Shaping a minibinder against dihydrofolate reductase

Our target was dihydrofolate reductase from Alphaproteobacteria: MTYPANDPKGARVTIVLAADDGDGIGQDGGLPWHLPGDLAFFKRVTRGHPVVMGRTTHDAIGRALPGRTNVVVSRNPAYQPAEGCVLAGSLDEGLAQARAAPGGEDIMVIGGAAIFEQALSYADVFYLTRVHASFPADTALPDPDWASWRETWRDERAADDANAHPHTFLRYERVS

Our starting point was this 64-residue minibinder: MDEEEKKMVKFYLVLKKIMKRHGIKKLPSFYSLMSPDGNEEFAEEHGLTEEEREELRKAAEEAA

The two are predicted to dock like this:
């Protein structure tokens, strides 16, 4: 753990994201798919823990996620996130603030691509929802160096009336 | 399917029905719609009927 020393064990950093078959994670600042099952999974994994995100992800969400401390990372000190959010000037500052928040023993990094890329060096756990389809995307999953990660759990979901695409929930842990 | 997922699915289906009826192509943020302000903005922007507003509000509250 590379986080602040005010907890002898440090904080776990967990990345949470969804990607299609081509590693696409976004288009025009939003997701190209809508899977209520994935939204429910996201809520279950992140509830009770602080969430850390970049400005683009925060702008796409448009509000503080309820029941969680929301840390928005932006180098612009004049940026005004939604009411109830906390601004951090860097990922390191954001992780420190999240660590001090309720549930900060497990910090949830939720996007976007630039924040994920920075967070990969800190991350202990990686939740991936693989959407089994291909969409046009302008943003891609940063290469996590998959050799450094071991799949520890999966849950395969078929398409249904509400979830138009088959998808798999995956959990990875860092191989040390 | 657990109960939280069922509520989220119900919200999604209500929203999709309304979008189809009004010809709305871009799916709005679920999290925005779960807030009263975002829900009201969506309803005003697209001219939802009183019945549609109530159905969407109730589904959003249950999924929140």
């Amino acid at each position: 753990m590379t986080y602040p020393a005010n907890d002898p064990k440090g904080a776990r950093v967990t990345i949470v994201l969804a990607a299609d078959d081509g590693d696409g994670i976004g288009q025009d600042g939003g997701l190209p798919w809508h899977l209520p099952g994935d939204l429910a999974f996201f809520k279950r994994v992140t509830r009770g823990h602080p969430v850390v995100m970049g400005r683009t992800t925060h702008d796409a969400i448009g509000r503080a996620l309820p029941g969680r401390t929301n840390v928005v990372v932006s180098r612009n000190p004049a940026y005004q996130p939604a009411e109830g959010c906390v601004l951090a000037g860097s990922l390191d500052e954001g992780l420190a603030q999240a660590r001090a928040a309720p549930g900060g023993e497990d910090i949830m990094v939720i996007g976007g691509a630039a924040i994920f890329e920075q967070a990969l060096s800190y991350a202990d756990v990686f939740y991936l929802t693989r959407v089994h389809a291909s969409f046009p995307a302008d943003t891609a999953l940063p290469d996590p160096d998959w050799a450094s990660w071991r799949e520890t759990w999966r849950d395969e979901r078929a398409a249904d009336d509400a979830n138009a695409h088959p998808h798999t929930f995956l959990r990875y842990e860092r191989v040390s | 399917m657990d109960e939280e997922e069922k509520k989220m699915v119900k919200f999604y289906l209500v929203l999709k029905k309304i979008m189809k009826r009004h010809g709305i192509k871009k799916l709005p943020s679920f999290y925005s719609l779960m807030s009263p302000d975002g829900n009201e903005e969506f309803a005003e922007e697209h001219g939802l009927t009183e019945e549609e507003r109530e159905e969407l509000r109730k589904a959003a509250e249950e999924a929140a």

The site on the target centered on a hydrophobic patch formed by P36, L39, F42, I61 and L65. Around it lay basic residues, including K43, R47, R63 and R157, and loops carrying G30, H34 and A162. The binder initially met the patch with M8 and Y12 from its first helix and F30 and Y31 from its second, while its E4 and E5 formed salt bridges to target K43 and R157.

All structures and binding outcomes here were computed, not measured. Each variant was made from, and compared with, the best design so far, which I'll call the parent sequence.

1. E5I/L13S/L27F on the binder: predicted binding went down against the parent sequence. Binder E5 had rested against target G37 and A40 and paired with R157, while binder L27 had met target H34, and L13 had no steady partner. The variant could not be placed reliably. Losing the salt bridge was a plausible cause, though the mutations were not tested separately.

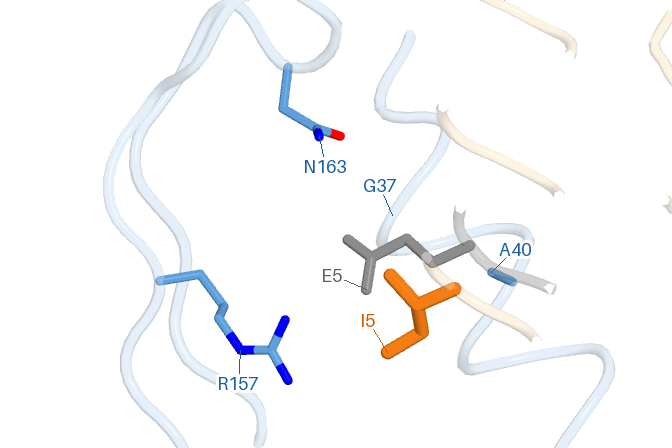
Binder mutation E5I, with the old side chain in gray, the new one in orange, and target G37, A40, R157 and N163 in blue. Dashes in these pictures mark polar contacts in a single prediction; the text follows the consensus of the predictions, so the two can differ.

2. Swapping in Y31M/E62S left a binder predicted to be about equally good. In the second helix, methionine kept the tyrosine's contacts with target F42 and I61 but gave up L39 and L65. Binder position 62 engaged nothing steadily either way, and binder E4 gained a salt bridge to target R47. Gains and losses may have balanced, and the parent sequence stayed.

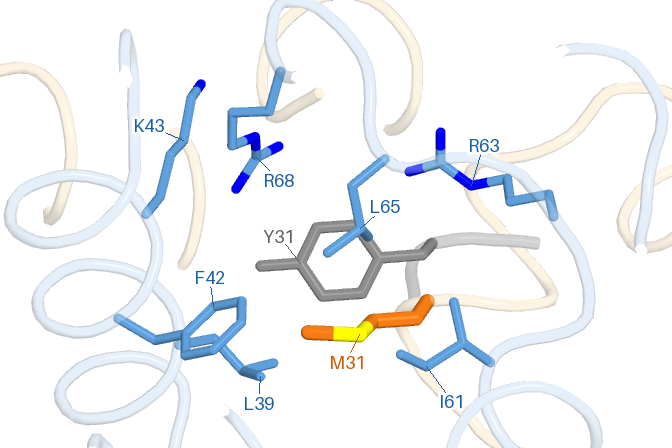
Binder mutation Y31M among target residues including L39, F42, I61 and L65.

3. Now, when it came to K26P/L27P/F30L, modelled binding got better. In the binder's loop, P26 brushed target H34, and P27 made a backbone hydrogen bond to it in place of leucine's packing. Binder L30 kept target L39 but traded P36 for H34. Prolines restrict a backbone, so they may have steadied the loop, though no single mutation could take the credit. All three were carried forward.

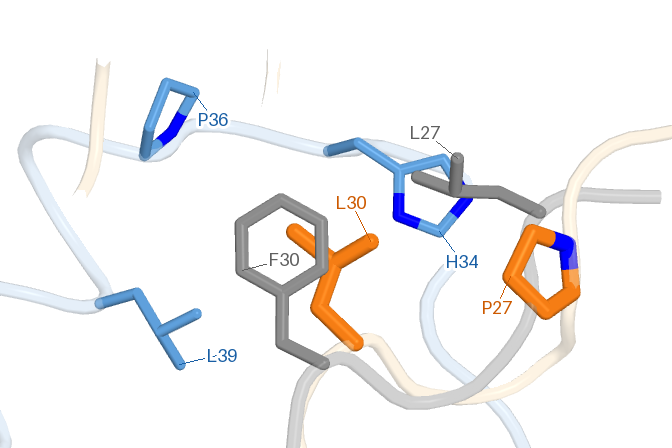
Binder mutations F30L and L27P beside target H34, P36 and L39.

4. The model's output for M8Q/S29A/L30Y was impaired binding. Binder M8 had nestled against target P36, L39 and A40, binder L30 against H34 and L39, and binder S29 had grazed A60 and I61. No dependable arrangement emerged for the variant. Polar groups at positions 8 and 30 may have suited the greasy surface around target L39 poorly.

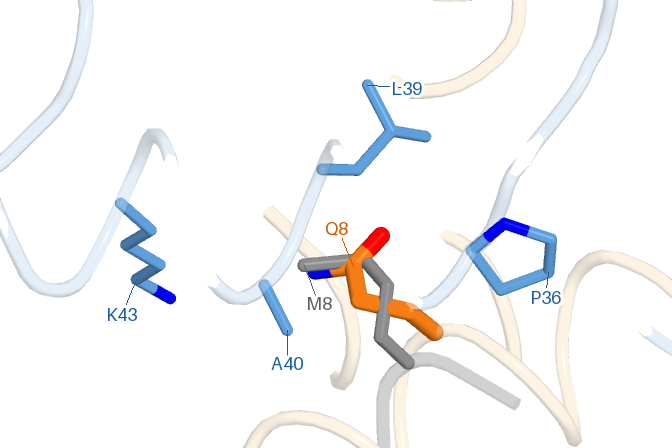
Binder mutation M8Q with target P36, L39, A40 and K43.

5. With K16H/S32A/A63E on the binder, computed binding fell. Binder K16 and S32 had made only glancing contact with target D161 and I61, respectively, and binder A63 had hydrogen-bonded to target K43 through its backbone, which glutamate could in principle also do. The variant's position was uncertain, and these contacts did not explain the loss.

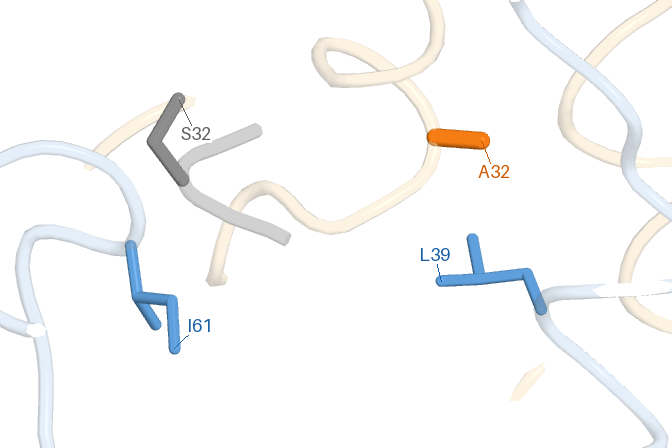
Binder mutation S32A near target L39 and I61, with the variant laid onto the parent sequence's pose.

6. Swapping in M8Y/Y12H/L30Y left a weaker predicted binder, with no trustworthy placement. Binder Y12 had spanned target H34, P36 and A162, while binder M8 and L30 had shared target L39. Bulky tyrosines may have crowded that spot, and histidine may have covered less surface. L30Y had now appeared in two losing variants, but never alone.

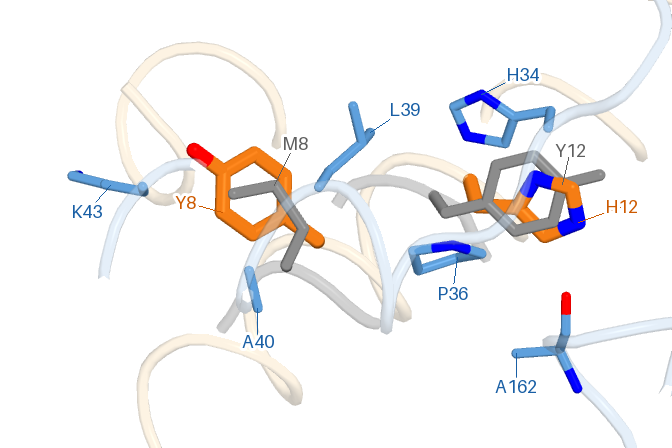
Binder mutations M8Y and Y12H with target H34, P36, L39, A40, K43 and A162.

7. When it came to E5L/L13I/P28R, predicted binding got far worse, and the model found no convincing complex. Leucine at binder position 5 could not replace the salt bridge to target R157. Binder L13 had leaned on target A162, and binder P28 had skimmed G30, L31 and H34, so changes there could also have contributed.

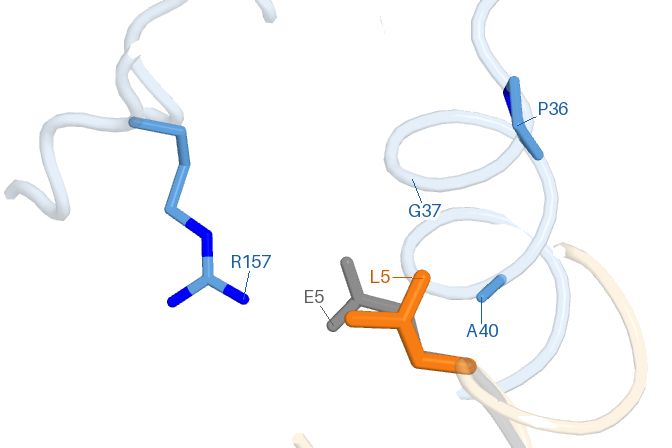
Binder mutation E5L with target P36, G37, A40 and R157.

8. For M34D/A63K, the model returned essentially unaltered binding. Binder M34 had only brushed target L39 and R63, whereas aspartate formed a salt bridge with K43. Binder K63, however, set a positive charge beside that same lysine, where alanine had offered a backbone hydrogen bond. Other contacts came and went, including the loss of binder E4's bridge to K43. The effects may have cancelled, and neither mutation was kept.

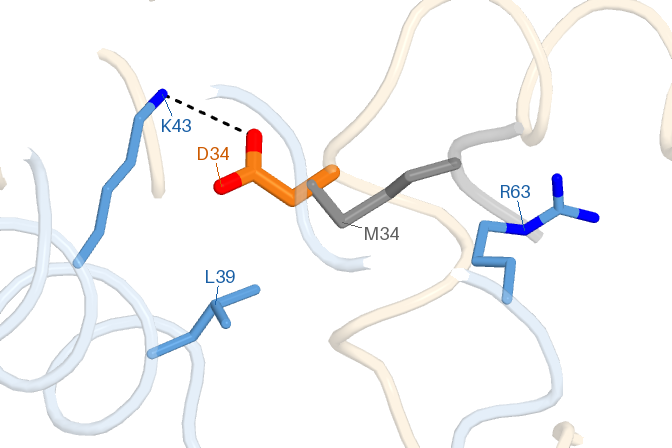
Binder mutation M34D with target L39, K43 and R63.

9. P28K on the binder: predicted binding went up. The loop proline had lightly touched target G30, L31 and H34, and lysine settled more firmly against G30. Glycine leaves the target's backbone exposed, so a long, flexible side chain could plausibly lie along it, with the acidic target D28 nearby. K28 joined the parent sequence.

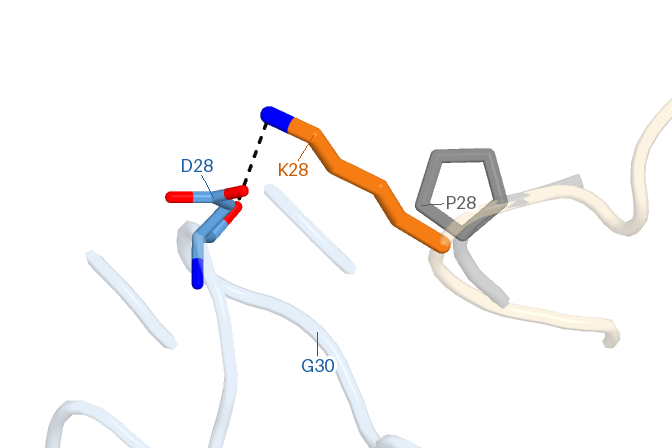
Binder mutation P28K with target D28 and G30.

10. Swapping in L13K/K28S weakened the binder in the prediction. Binder K13 exchanged leucine's packing against target A162 for a salt bridge to D161. Binder S28 only grazed target G29, G30, L31 and A60, where lysine had lain against G30. Apparently the new charge pair did not repay the lost packing.

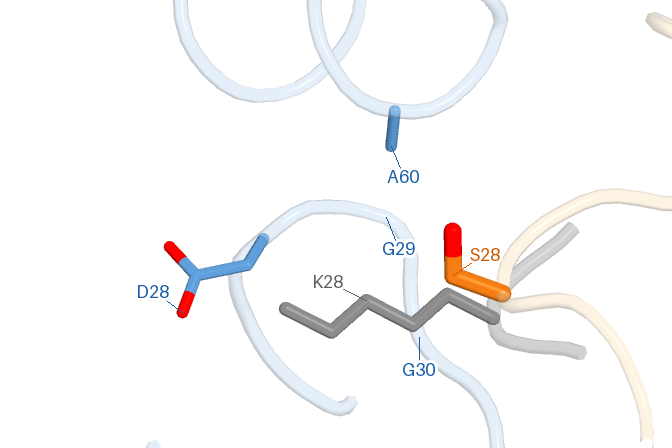
Binder mutation K28S with target D28, G29, G30 and A60.

11. Now, with Y12R, modelled binding got far worse. This single mutation in the first helix removed the ring that had covered target H34, P36 and A162, and the binder could no longer be positioned with confidence. A flat aromatic face suits histidine and proline rings, and a flexible, charged arginine was probably a poor substitute.

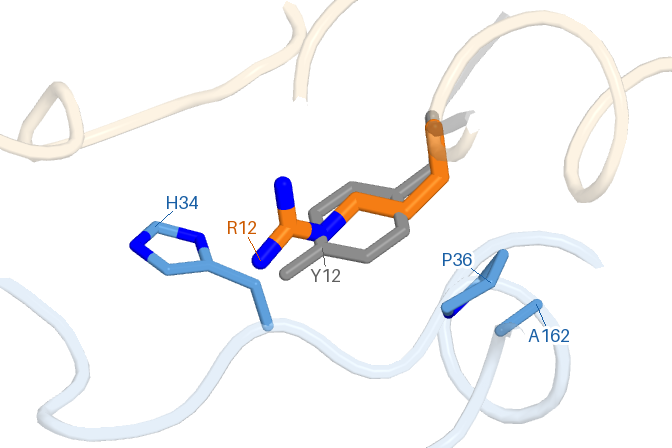
Binder mutation Y12R with target H34, P36 and A162.

12. The model's output for E4Y/Y31W/S35D was reduced binding. Binder Y4 lost glutamate's salt bridges to target K43 and R47, although it lay against R44 and R47 and hydrogen-bonded to the latter. Binder W31 still reached the hydrophobic patch but lacked the earlier backbone hydrogen bond to target R63. Binder D35 made less contact with that arginine than serine had, despite its opposite charge. Any of these losses could have mattered.

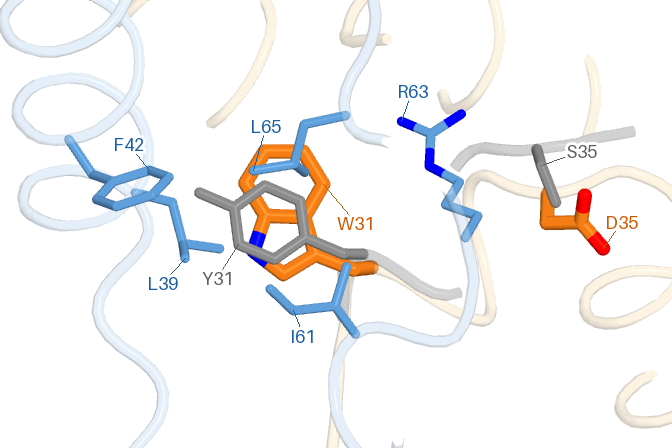
Binder mutations Y31W and S35D with target L39, F42, I61, R63 and L65.

13. E5H on the binder: computed binding went down. Histidine merely skimmed target G37, A40, R157 and N163, without glutamate's salt bridge. Elsewhere, binder P27 lost its hydrogen bond to target H34, while new contacts formed with target I61 and R63. Because this mutation came alone, it supported the idea that the pairing with target R157 mattered.

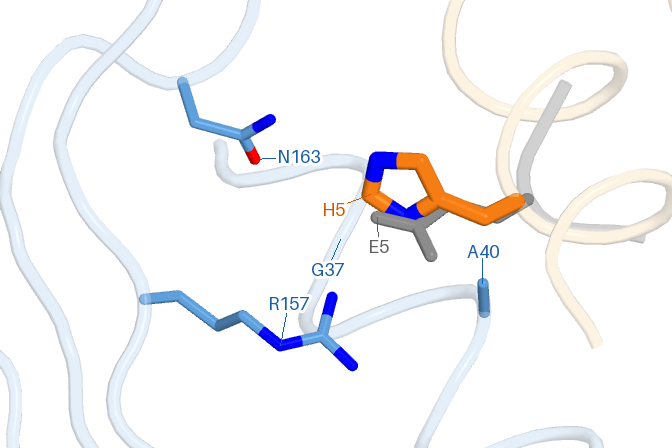
Binder mutation E5H with target G37, A40, R157 and N163.

14. Swapping in E5D/K28E left a far weaker predicted binder, with no reliable bound structure. Aspartate kept the charge at binder position 5 but may have been too short to reach target R157 across G37 and A40. Glutamate replaced the lysine lying against target G30 and might have been repelled by target D28. The two effects could not be separated.

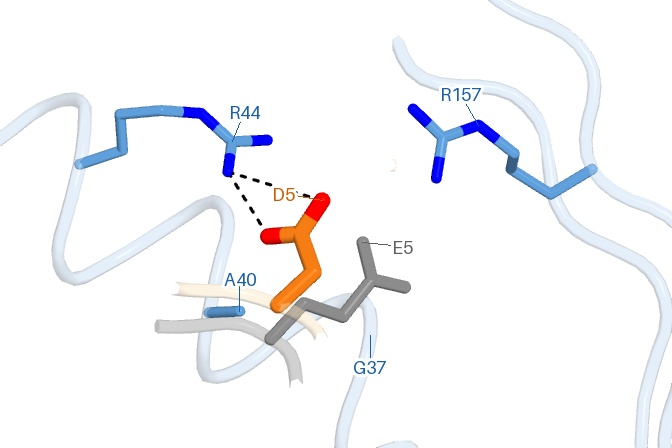
Binder mutation E5D with target G37, A40, R44 and R157.

15. When it came to M34L/S35V, predicted binding improved. Binder V35 kept serine's contact with target R63 and added P66, while binder L34 lost methionine's faint touch on R63. Elsewhere, binder S29 met target I61 and binder E41 paired with R63, though binder E4 lost its bridge to K43. Extra nonpolar contact with this target loop may have helped. Both mutations were carried forward.

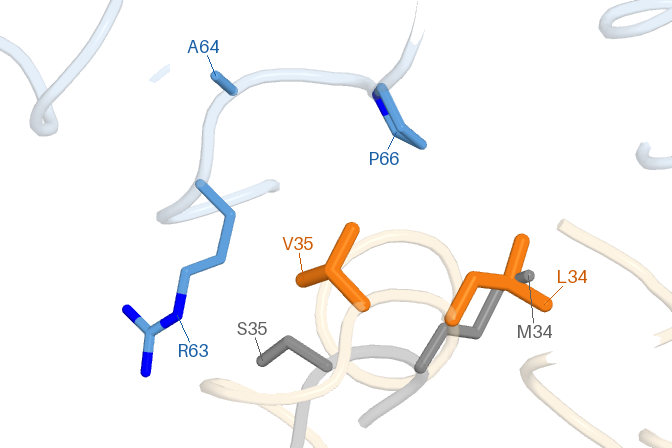
Binder mutations S35V and M34L with target R63, A64 and P66.

16. For Y31M/N39V, the model returned improved binding. Binder M31 matched the tyrosine's contacts with target L39, F42, I61 and L65, a fuller set than it had reached in variant 2. Binder K28, S32 and L34 gained contacts with target G29, I61 and L39, respectively, while binder S29 and V35 let go of I61 and P66. Methionine may have fitted better among its changed neighbors. Binder position 39, in the third helix, had no steady contact before or after, but an indirect effect remained possible. Both mutations were kept.

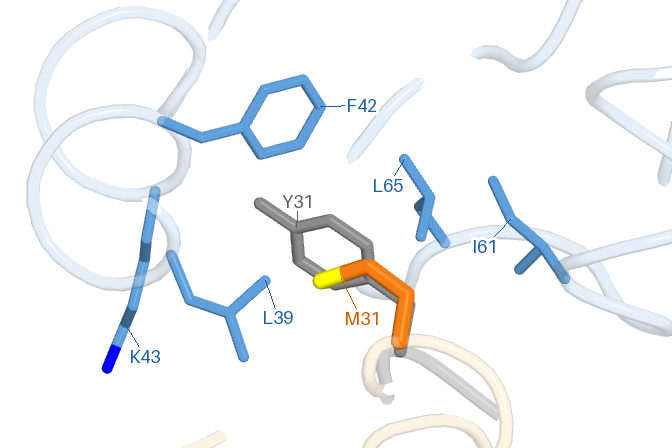
Binder mutation Y31M with target L39, F42, K43, I61 and L65.

That variant was the best overall, carrying K26P/L27P/P28K/F30L/Y31M/M34L/S35V/N39V, and it was predicted to bind far better than the start, with a confidently modelled interface.

Its sequence was: MDEEEKKMVKFYLVLKKIMKRHGIKPPKSLMSLLVPDGVEEFAEEHGLTEEEREELRKAAEEAA

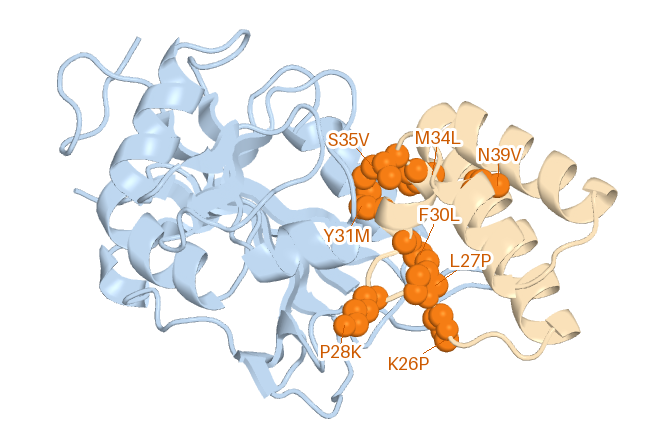
The final complex, with the target in pale blue, the binder in pale orange, and side chains that differ from the start as orange spheres.

So what did this target want from a binder? At the center, the predictions favored nonpolar side chains of moderate size: binder M8, L30, M31 and L34 around target L39, with M31 also reaching F42, I61 and L65, and binder V35 against R63 and L65. They favored tyrosine at binder position 12, over target H34, P36 and A162. In the binder's loop, they favored prolines at 26 and 27 followed by lysine at 28, which in the final model lay along target G29 and G30 and hydrogen-bonded to the backbone of D28.

Around the rim, the favored design set acids against the target's arginines. Glutamate at binder position 5, paired with target R157, had the best support, since every variant that replaced it fared worse. Binder D2 and E4 met target R44, E4 also met R47, and binder D37 and E41 met R63, though none of these was tested alone.

The predictions argued most directly against arginine at binder position 12 and histidine at 5. With less certainty, because the mutations came in groups, they also discouraged shorter or nonpolar residues at 5, polar groups at 8 and 30, and serine or glutamate in place of lysine at 28. And a new salt bridge did not guarantee better predicted binding when other contacts were lost along with it.